# Shaping a minibinder against plu2503

The target is the UPF0225 protein plu2503 from Photorhabdus laumondii subsp. laumondii. Its site spans helices, strands and loops, and mixes aromatic side chains with charged and polar ones.

Target sequence: MTELCPCGSGIDFADCCSPYLQNIKFAQTAESLMRSRYSAYVKHNADYLITSWHPDCQAEKWRLDIEQSFIVTQWLGLNVITTEKGENDNEAYVEFSACFLDQKSQDKQLIHERSRFLRIDQHWYYIDGVKPIDGIKPQIGRNSPCPCGSGKKYKKCCG

Starting minibinder, 73 residues: SYAEERKKTMDAMKDFMAKLKERAKELAASNGGGNVTDEEIEELVDEIRENAHSPMMLFFLIVALRRYLDELQ

This is the structural model for those sequences.
Amino acid sequence: MTELCPCGSGIDFADCCSPYLQNIKFAQTAESLMRSRYSAYVKHNADYLITSWHPDCQAEKWRLDIEQSFIVTQWLGLNVITTEKGENDNEAYVEFSACFLDQKSQDKQLIHERSRFLRIDQHWYYIDGVKPIDGIKPQIGRNSPCPCGSGKKYKKCCG
Amino acid sequence: SYAEERKKTMDAMKDFMAKLKERAKELAASNGGGNVTDEEIEELVDEIRENAHSPMMLFFLIVALRRYLDELQ
Repeated sequence: MTELCPCGSGIDFADCCSPYLQNIKFAQTAESLMRSRYSAYVKHNADYLITSWHPDCQAEKWRLDIEQSFIVTQWLGLNVITTEKGENDNEAYVEFSACFLDQKSQDKQLIHERSRFLRIDQHWYYIDGVKPIDGIKPQIGRNSPCPCGSGKKYKKCCG
Repeated sequence: SYAEERKKTMDAMKDFMAKLKERAKELAASNGGGNVTDEEIEELVDEIRENAHSPMMLFFLIVALRRYLDELQ
């Protein structure tokens, strides 16, 4: 019962994302929603991903692709870089990087996205995201903690 | 409205993927019903990069292409 949460918070899964995935609690911030959605990818929970996607995005139409992603990727970690308030308290952005292993090629890849979230009737939803402007990558030092959240240095993990 | 913009974006992505799949099918047919070549796959992936405006969408479109290529065999 001491499995750390895959989202990289440093908290046990049972006390971090698990209650959100079980629909016992609902994320109160965009960051906690983002962390719980990452944990859902790791735990292969397509239902949570679909229901936490904004309804207008029609994520159910992508269920098979979501489920296929569980087969072809192995997530290695998440790093939440920054959070920003949007136009009002019901809009927020979370910039993150996440590392995954491509099961076919065995290459490690990094996703870097600034994700947009909206709160509707006290529930946060993921909407979409953008690339960081001009393709600028995060400045990750080789000896810095890896953006995947593994706790290893970047050069010894996703570098 | 958000609803109108999201629907338009999702419809555009469906149309794009339908065209990409047709191109993949034509490429496989040109190769005598064989597999799409690695070079041809890179070209299809480049088209996805040009049309996906978010890193997560890029990820899912590549997963979708990969699944479709497996089905062509």

Every structure and binding outcome here is computed, and none comes from an experiment. Each step mutates the reference, meaning the best design so far. Residues belong to the binder unless marked as the target's.

## The target's strands and the binder's loop

Q: What does P55R do to predicted binding?

A: It weakens binding. P55, at the start of helix 3, rests against target E113, V130 and K131. Arginine trades that packing for a backbone hydrogen bond to target E113, suggesting that the compact ring fits better.

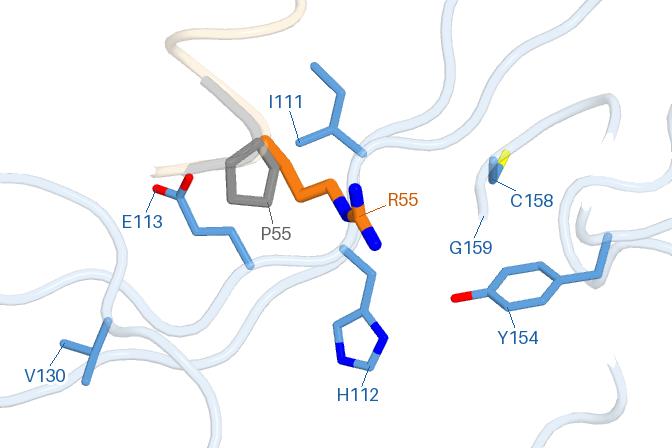
P55R, with the old side chain in gray, the new in orange, and target residues including H112, E113 and V130 in blue. Each close-up shows one of several predicted models, with close polar atoms joined by dashes; only those that persist from model to model count as bonds in the text.

Q: Is R6I with F59H a predicted gain, loss or neutral change?

A: Neutral, so neither is kept. I6 gives up a salt bridge to target D128 but reaches target H54 and I127. H59 hydrogen-bonds to target T73 while losing target S69, W75 and I111. These exchanges may balance out.

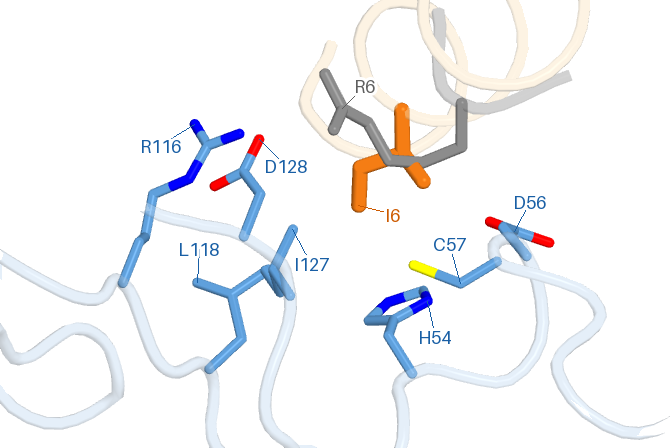
R6I beside target H54, D56, C57, I127 and D128.

Q: How does predicted binding shift, if at all, with H53Q?

A: It shifts downward. In the binder's loop, histidine only grazes target G129 and V130, and glutamine grazes just the former. Such faint contacts do not explain the loss.

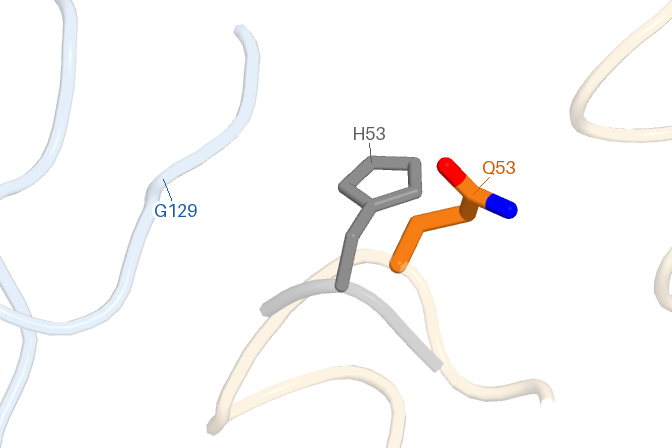
H53Q near target G129.

## The ends of the helices

Q: What do A64S and R67Y do to predicted binding?

A: They strengthen it, and both enter the reference. On helix 3, S64 turns a glancing contact with target D65 into a hydrogen bond. Y67 retains target Q68 and extends over target I71 and V72, nonpolar partners suited to a ring. Either mutation could be responsible.

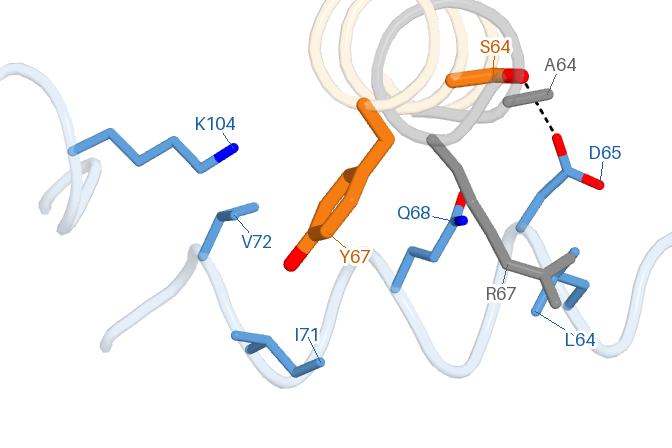
R67Y and A64S beside target D65, Q68, I71 and V72.

Q: Gain, loss or neutral: what is predicted for Y2P, L58Y and D70N together?

A: Gain, and all three are carried forward. P2, early in helix 1, abandons tyrosine's contacts with target E91, R116 and L118. On helix 3, Y58 brushes target Q109 where leucine had no steady partner, and N70 lies against target K104 without the former salt bridge. The contacts offer no clear reason for the gain.

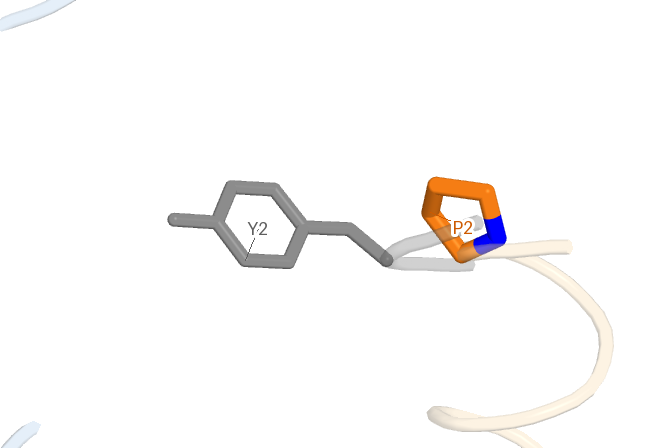
Y2P, with the old binder laid onto the new pose and no target residue near enough to draw.

Q: Does Y67S shift predicted binding either way?

A: It doesn't shift, and Y67 stays. Serine loses target I71 and V72 but hydrogen-bonds to target Q68. The ring appears dispensable, perhaps because the polar contact compensates.

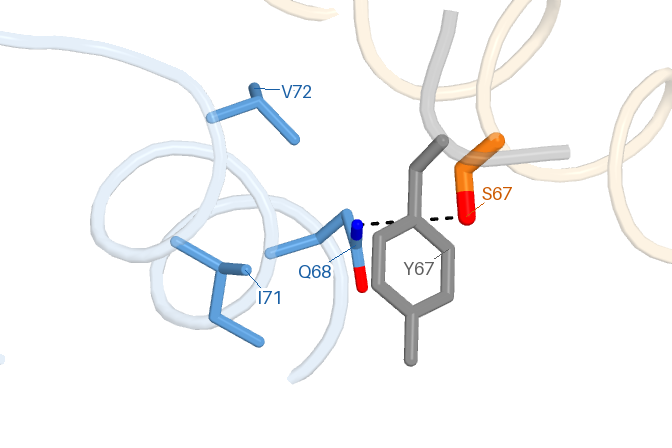
Y67S beside target Q68, I71 and V72.

## Around target D56 and W62

Q: What do R6I and F16L do to predicted binding?

A: Nothing notable; binding holds steady. I6 still lies against target D56 and I127 and adds target C57, which may offset losing the salt bridge to target D56. Position 16, also in helix 1, has no lasting target contact before or after.

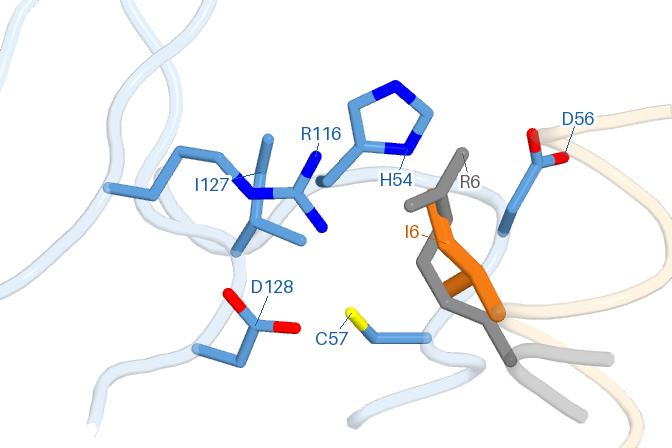
R6I among target D56, C57, R116 and I127.

Q: Does M57F count as a predicted gain, loss or neutral change?

A: Loss. Both side chains reach from helix 3 to target W62, so the contact itself survives. Flexible, unbranched methionine may follow the tryptophan's surface better than a rigid ring.

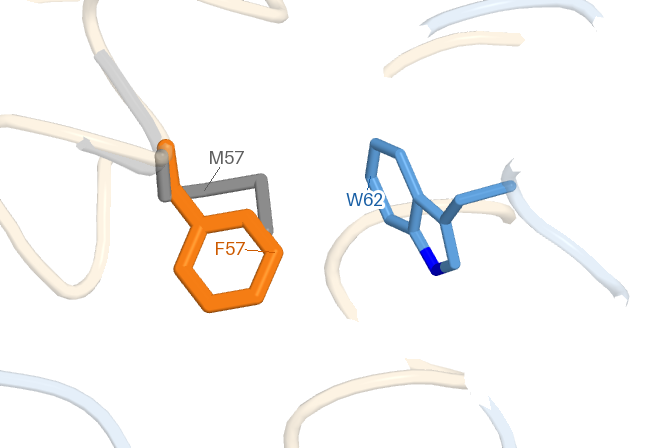
M57F beside target W62.

Q: How does predicted binding shift, if at all, with M10F and Y67S?

A: It shifts downward. F10 keeps methionine's contacts with target C57 and W62 and adds target Q58 and K61, while S67 lets go of target I71 and V72. Since Y67S alone is neutral, M10F is the likelier cause, perhaps through excess bulk on helix 1.

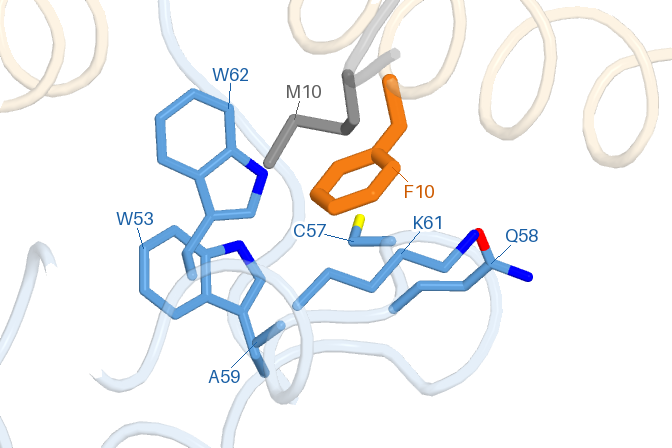
M10F among target C57, Q58, K61 and W62.

Q: What do R6A, F60I and L69I do to predicted binding?

A: Binding holds steady, and the reference stands. A6 loses the salt bridge to target D56 and touches target D128. On helix 3, position 60 moves from target Y41, W53 and I66 to target W62, while position 69 remains without a steady partner. Opposing effects could be hidden here.

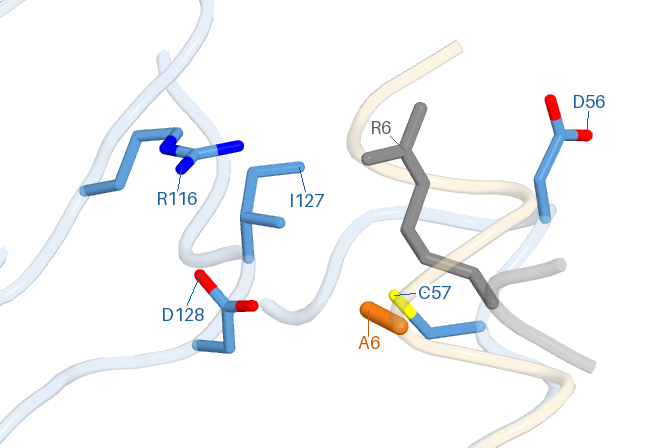
R6A near target D56, I127 and D128.

## Around target E113 and D65

Q: Are K14V and S54Y together a predicted gain, loss or neutral change?

A: A large loss. V14 still touches target W62, but cannot make lysine's salt bridge to target D65 or its hydrogen bond to the backbone of target K61. In the loop, Y54 keeps serine's contact with target G129 and adds target D128. Lost polar bonds, crowding or both may be responsible.

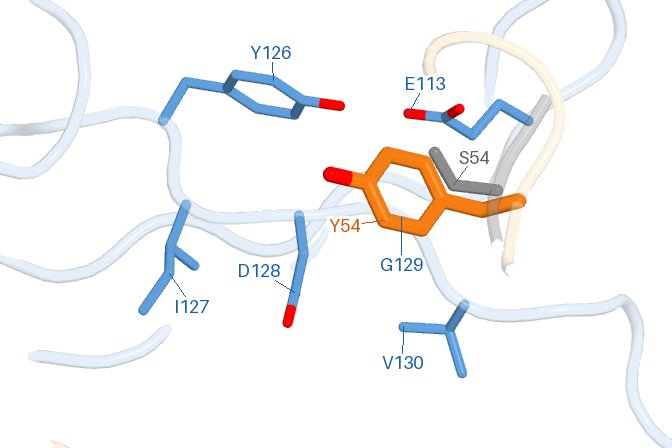
S54Y beside target E113, D128 and G129.

Q: Does predicted binding shift with M56V?

A: It doesn't, and M56 stays. Valine exchanges target Y41 and F96 for target Y126, while preserving the backbone hydrogen bond to target E113. That bond needs no particular side chain, which may explain the tolerance.

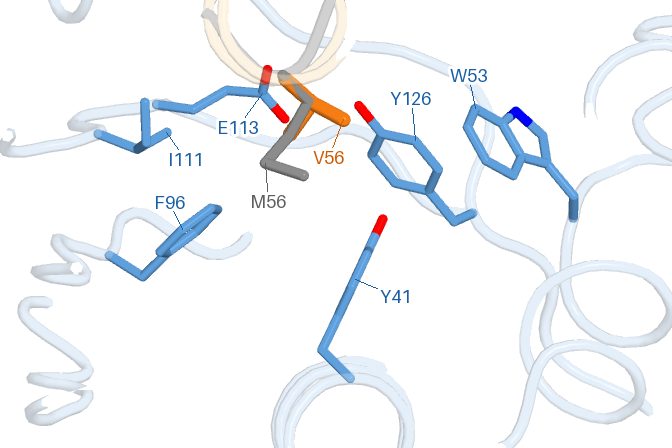
M56V among target Y41, F96, E113 and Y126.

Q: What do K14Q and P55Y do to predicted binding?

A: They weaken it greatly. The binder cannot be placed reliably, so its new contacts are unknown. Q14 lacks the charge that pairs with target D65, and Y55 replaces the small ring lying against target H112, E113, V130 and K131. Both large losses so far involve K14, but neither isolates it.

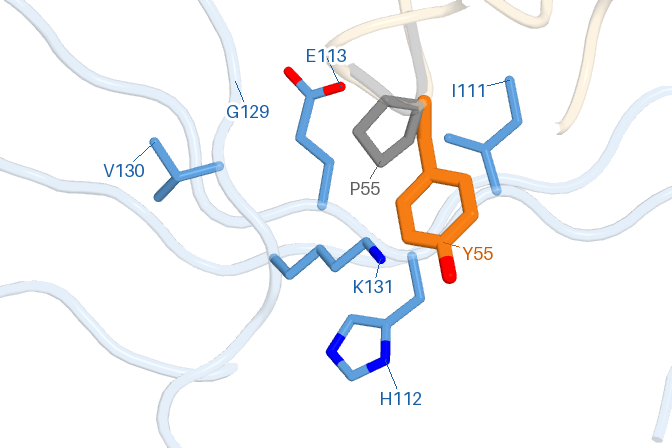
P55Y near target H112, E113, V130 and K131.

Q: On the present reference, is P55R a predicted gain, loss or neutral change?

A: Loss, as before. Arginine forms hydrogen bonds with target H112 and E113 but gives up proline's packing. It also brings a positive charge near target K137, which may add to the cost here.

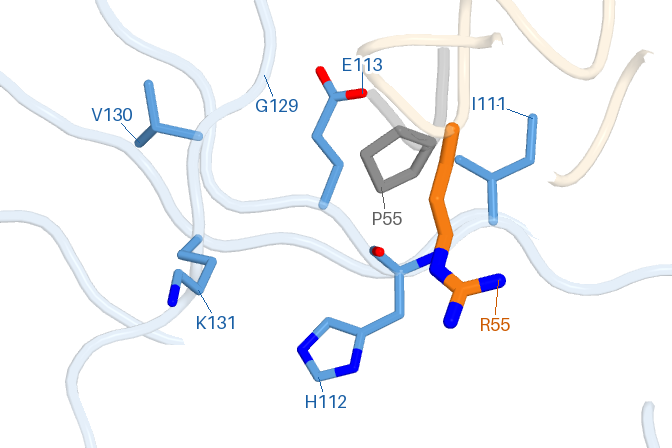
P55R beside target H112, E113, V130 and K131.

## The charged contacts and the aromatic patch

Q: How does predicted binding shift, if at all, with R6A, T9E and R66L?

A: It doesn't shift, and none is kept. A6 and L66 drop salt bridges to target D56 and D102 respectively, and position 9 has no steady target contact either way. New packing by P2 and A3 at the start of helix 1 may compensate.

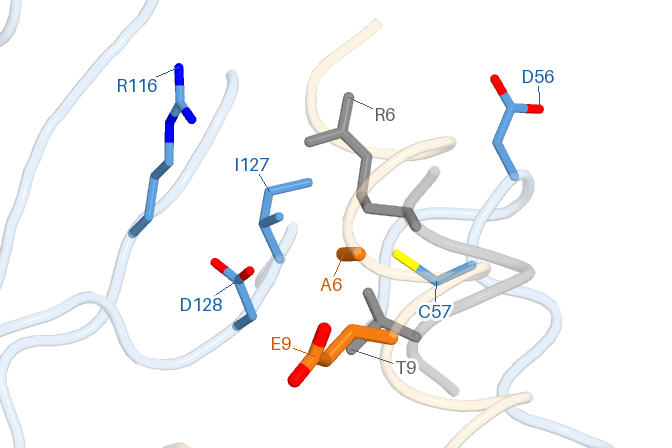
R6A and T9E, with target D56, R116 and D128.

Q: What do R6A and F60I do to predicted binding?

A: They weaken it. A6 loses the salt bridge to target D56 and only skims the surface, while I60 leaves target Y41, W53 and I66 for target W62. The same pair is neutral when L69I accompanies it, a difference that direct contacts do not explain.

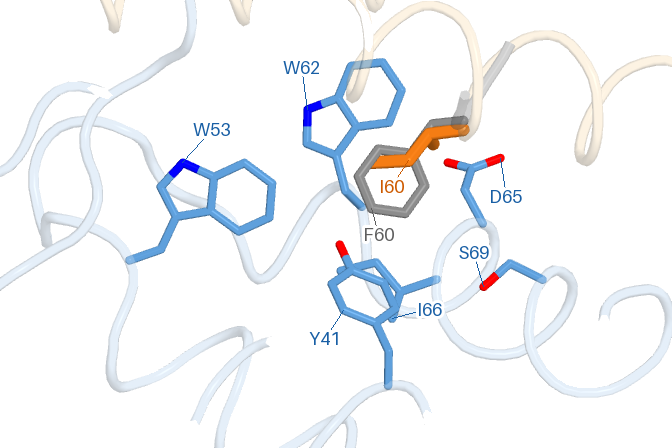
F60I among target Y41, W53, W62 and I66.

Q: Gain, loss or neutral: what is predicted for F60I alone?

A: Gain, and it joins the reference. I60 retains target W53 and exchanges target Y41 and I66 for target W62. Meanwhile F59 picks up target Y41, and L61 meets target W62. The smaller side chain may let helix 3 settle more snugly. Comparison with the previous step shows that R6A is costly in this setting.

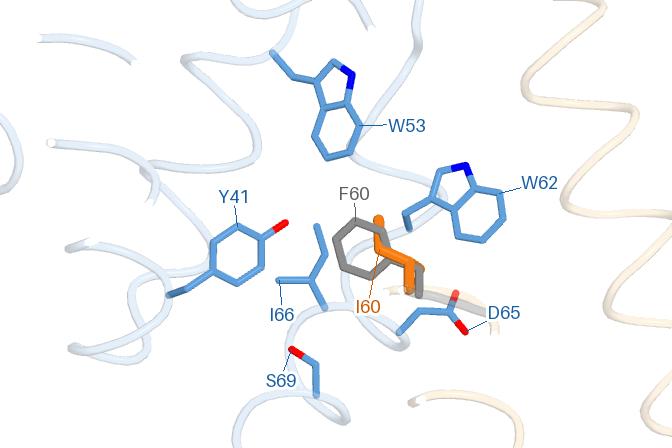
F60I with target Y41, W53, W62 and I66.

Q: Do R6E, D11E and E71Q shift predicted binding either way?

A: It shifts downward. E6 loses the salt bridge to target D56 and puts a negative charge near target D128. E11 loses aspartate's salt bridge to target K61, while position 71 has no steady partner before or after. Poorer charge matching along helix 1 is plausible, though no mutation is isolated.

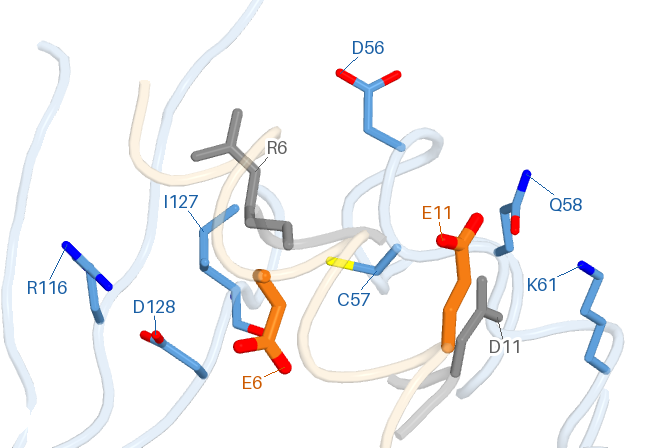
R6E and D11E near target D56, Q58, K61 and D128.

Q: What does M57I do to predicted binding?

A: It weakens binding. Isoleucine no longer holds contact with target W62. Together with M57F, this suggests that methionine's reach and flexibility matter more than nonpolar character alone.

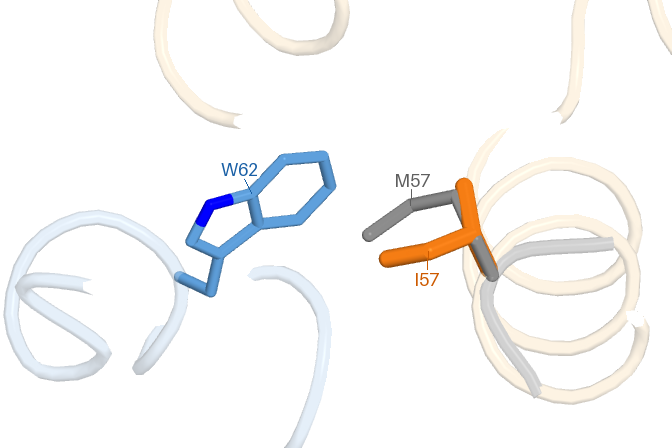
M57I near target W62.

## The whole interface

The best design carries Y2P, L58Y, F60I, A64S, R67Y and D70N. It is predicted to bind far better than the start, with a confidently modelled interface.

Final sequence: SPAEERKKTMDAMKDFMAKLKERAKELAASNGGGNVTDEEIEELVDEIRENAHSPMMYFILIVSLRYYLNELQ

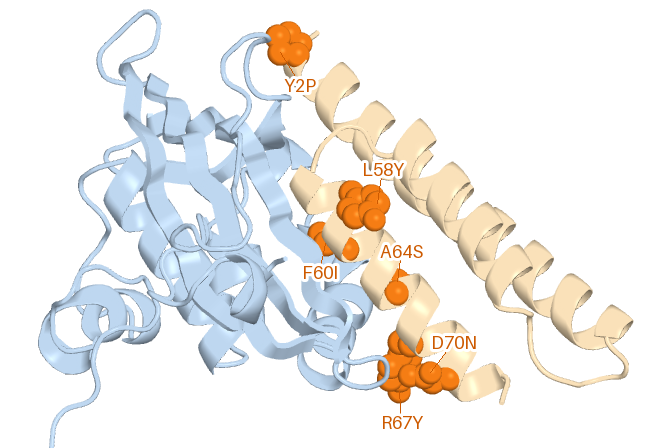
The final complex, with the target in pale blue, the binder in pale orange and the changed side chains as orange spheres.

The predictions favor a nonpolar, nonaromatic cluster around target W62, formed by M10, M13, M57, I60 and L61, with methionine preferred at 57 and isoleucine at 60. Beside it, F59 spreads over target Y41, W75 and F100. Compact P55 and the backbone of position 56 hold the strand at target E113, with either methionine or valine acceptable at 56.

Around this core, the favored design places K14 and S64 against target D65, R6 against target D56 and D11 against target K61. Y58 and N70 hydrogen-bond to target Q109 and K104, though their separate value is untested, and position 67 accepts tyrosine or serine.

The predictions disfavor glutamine at 53, arginine at 55, and phenylalanine or isoleucine at 57. Combined mutations also warn, less firmly, against aromatic bulk at 10, 54 or 55, removing K14, and placing an acid at 6. Alanine at 6 is tolerated only in some combinations.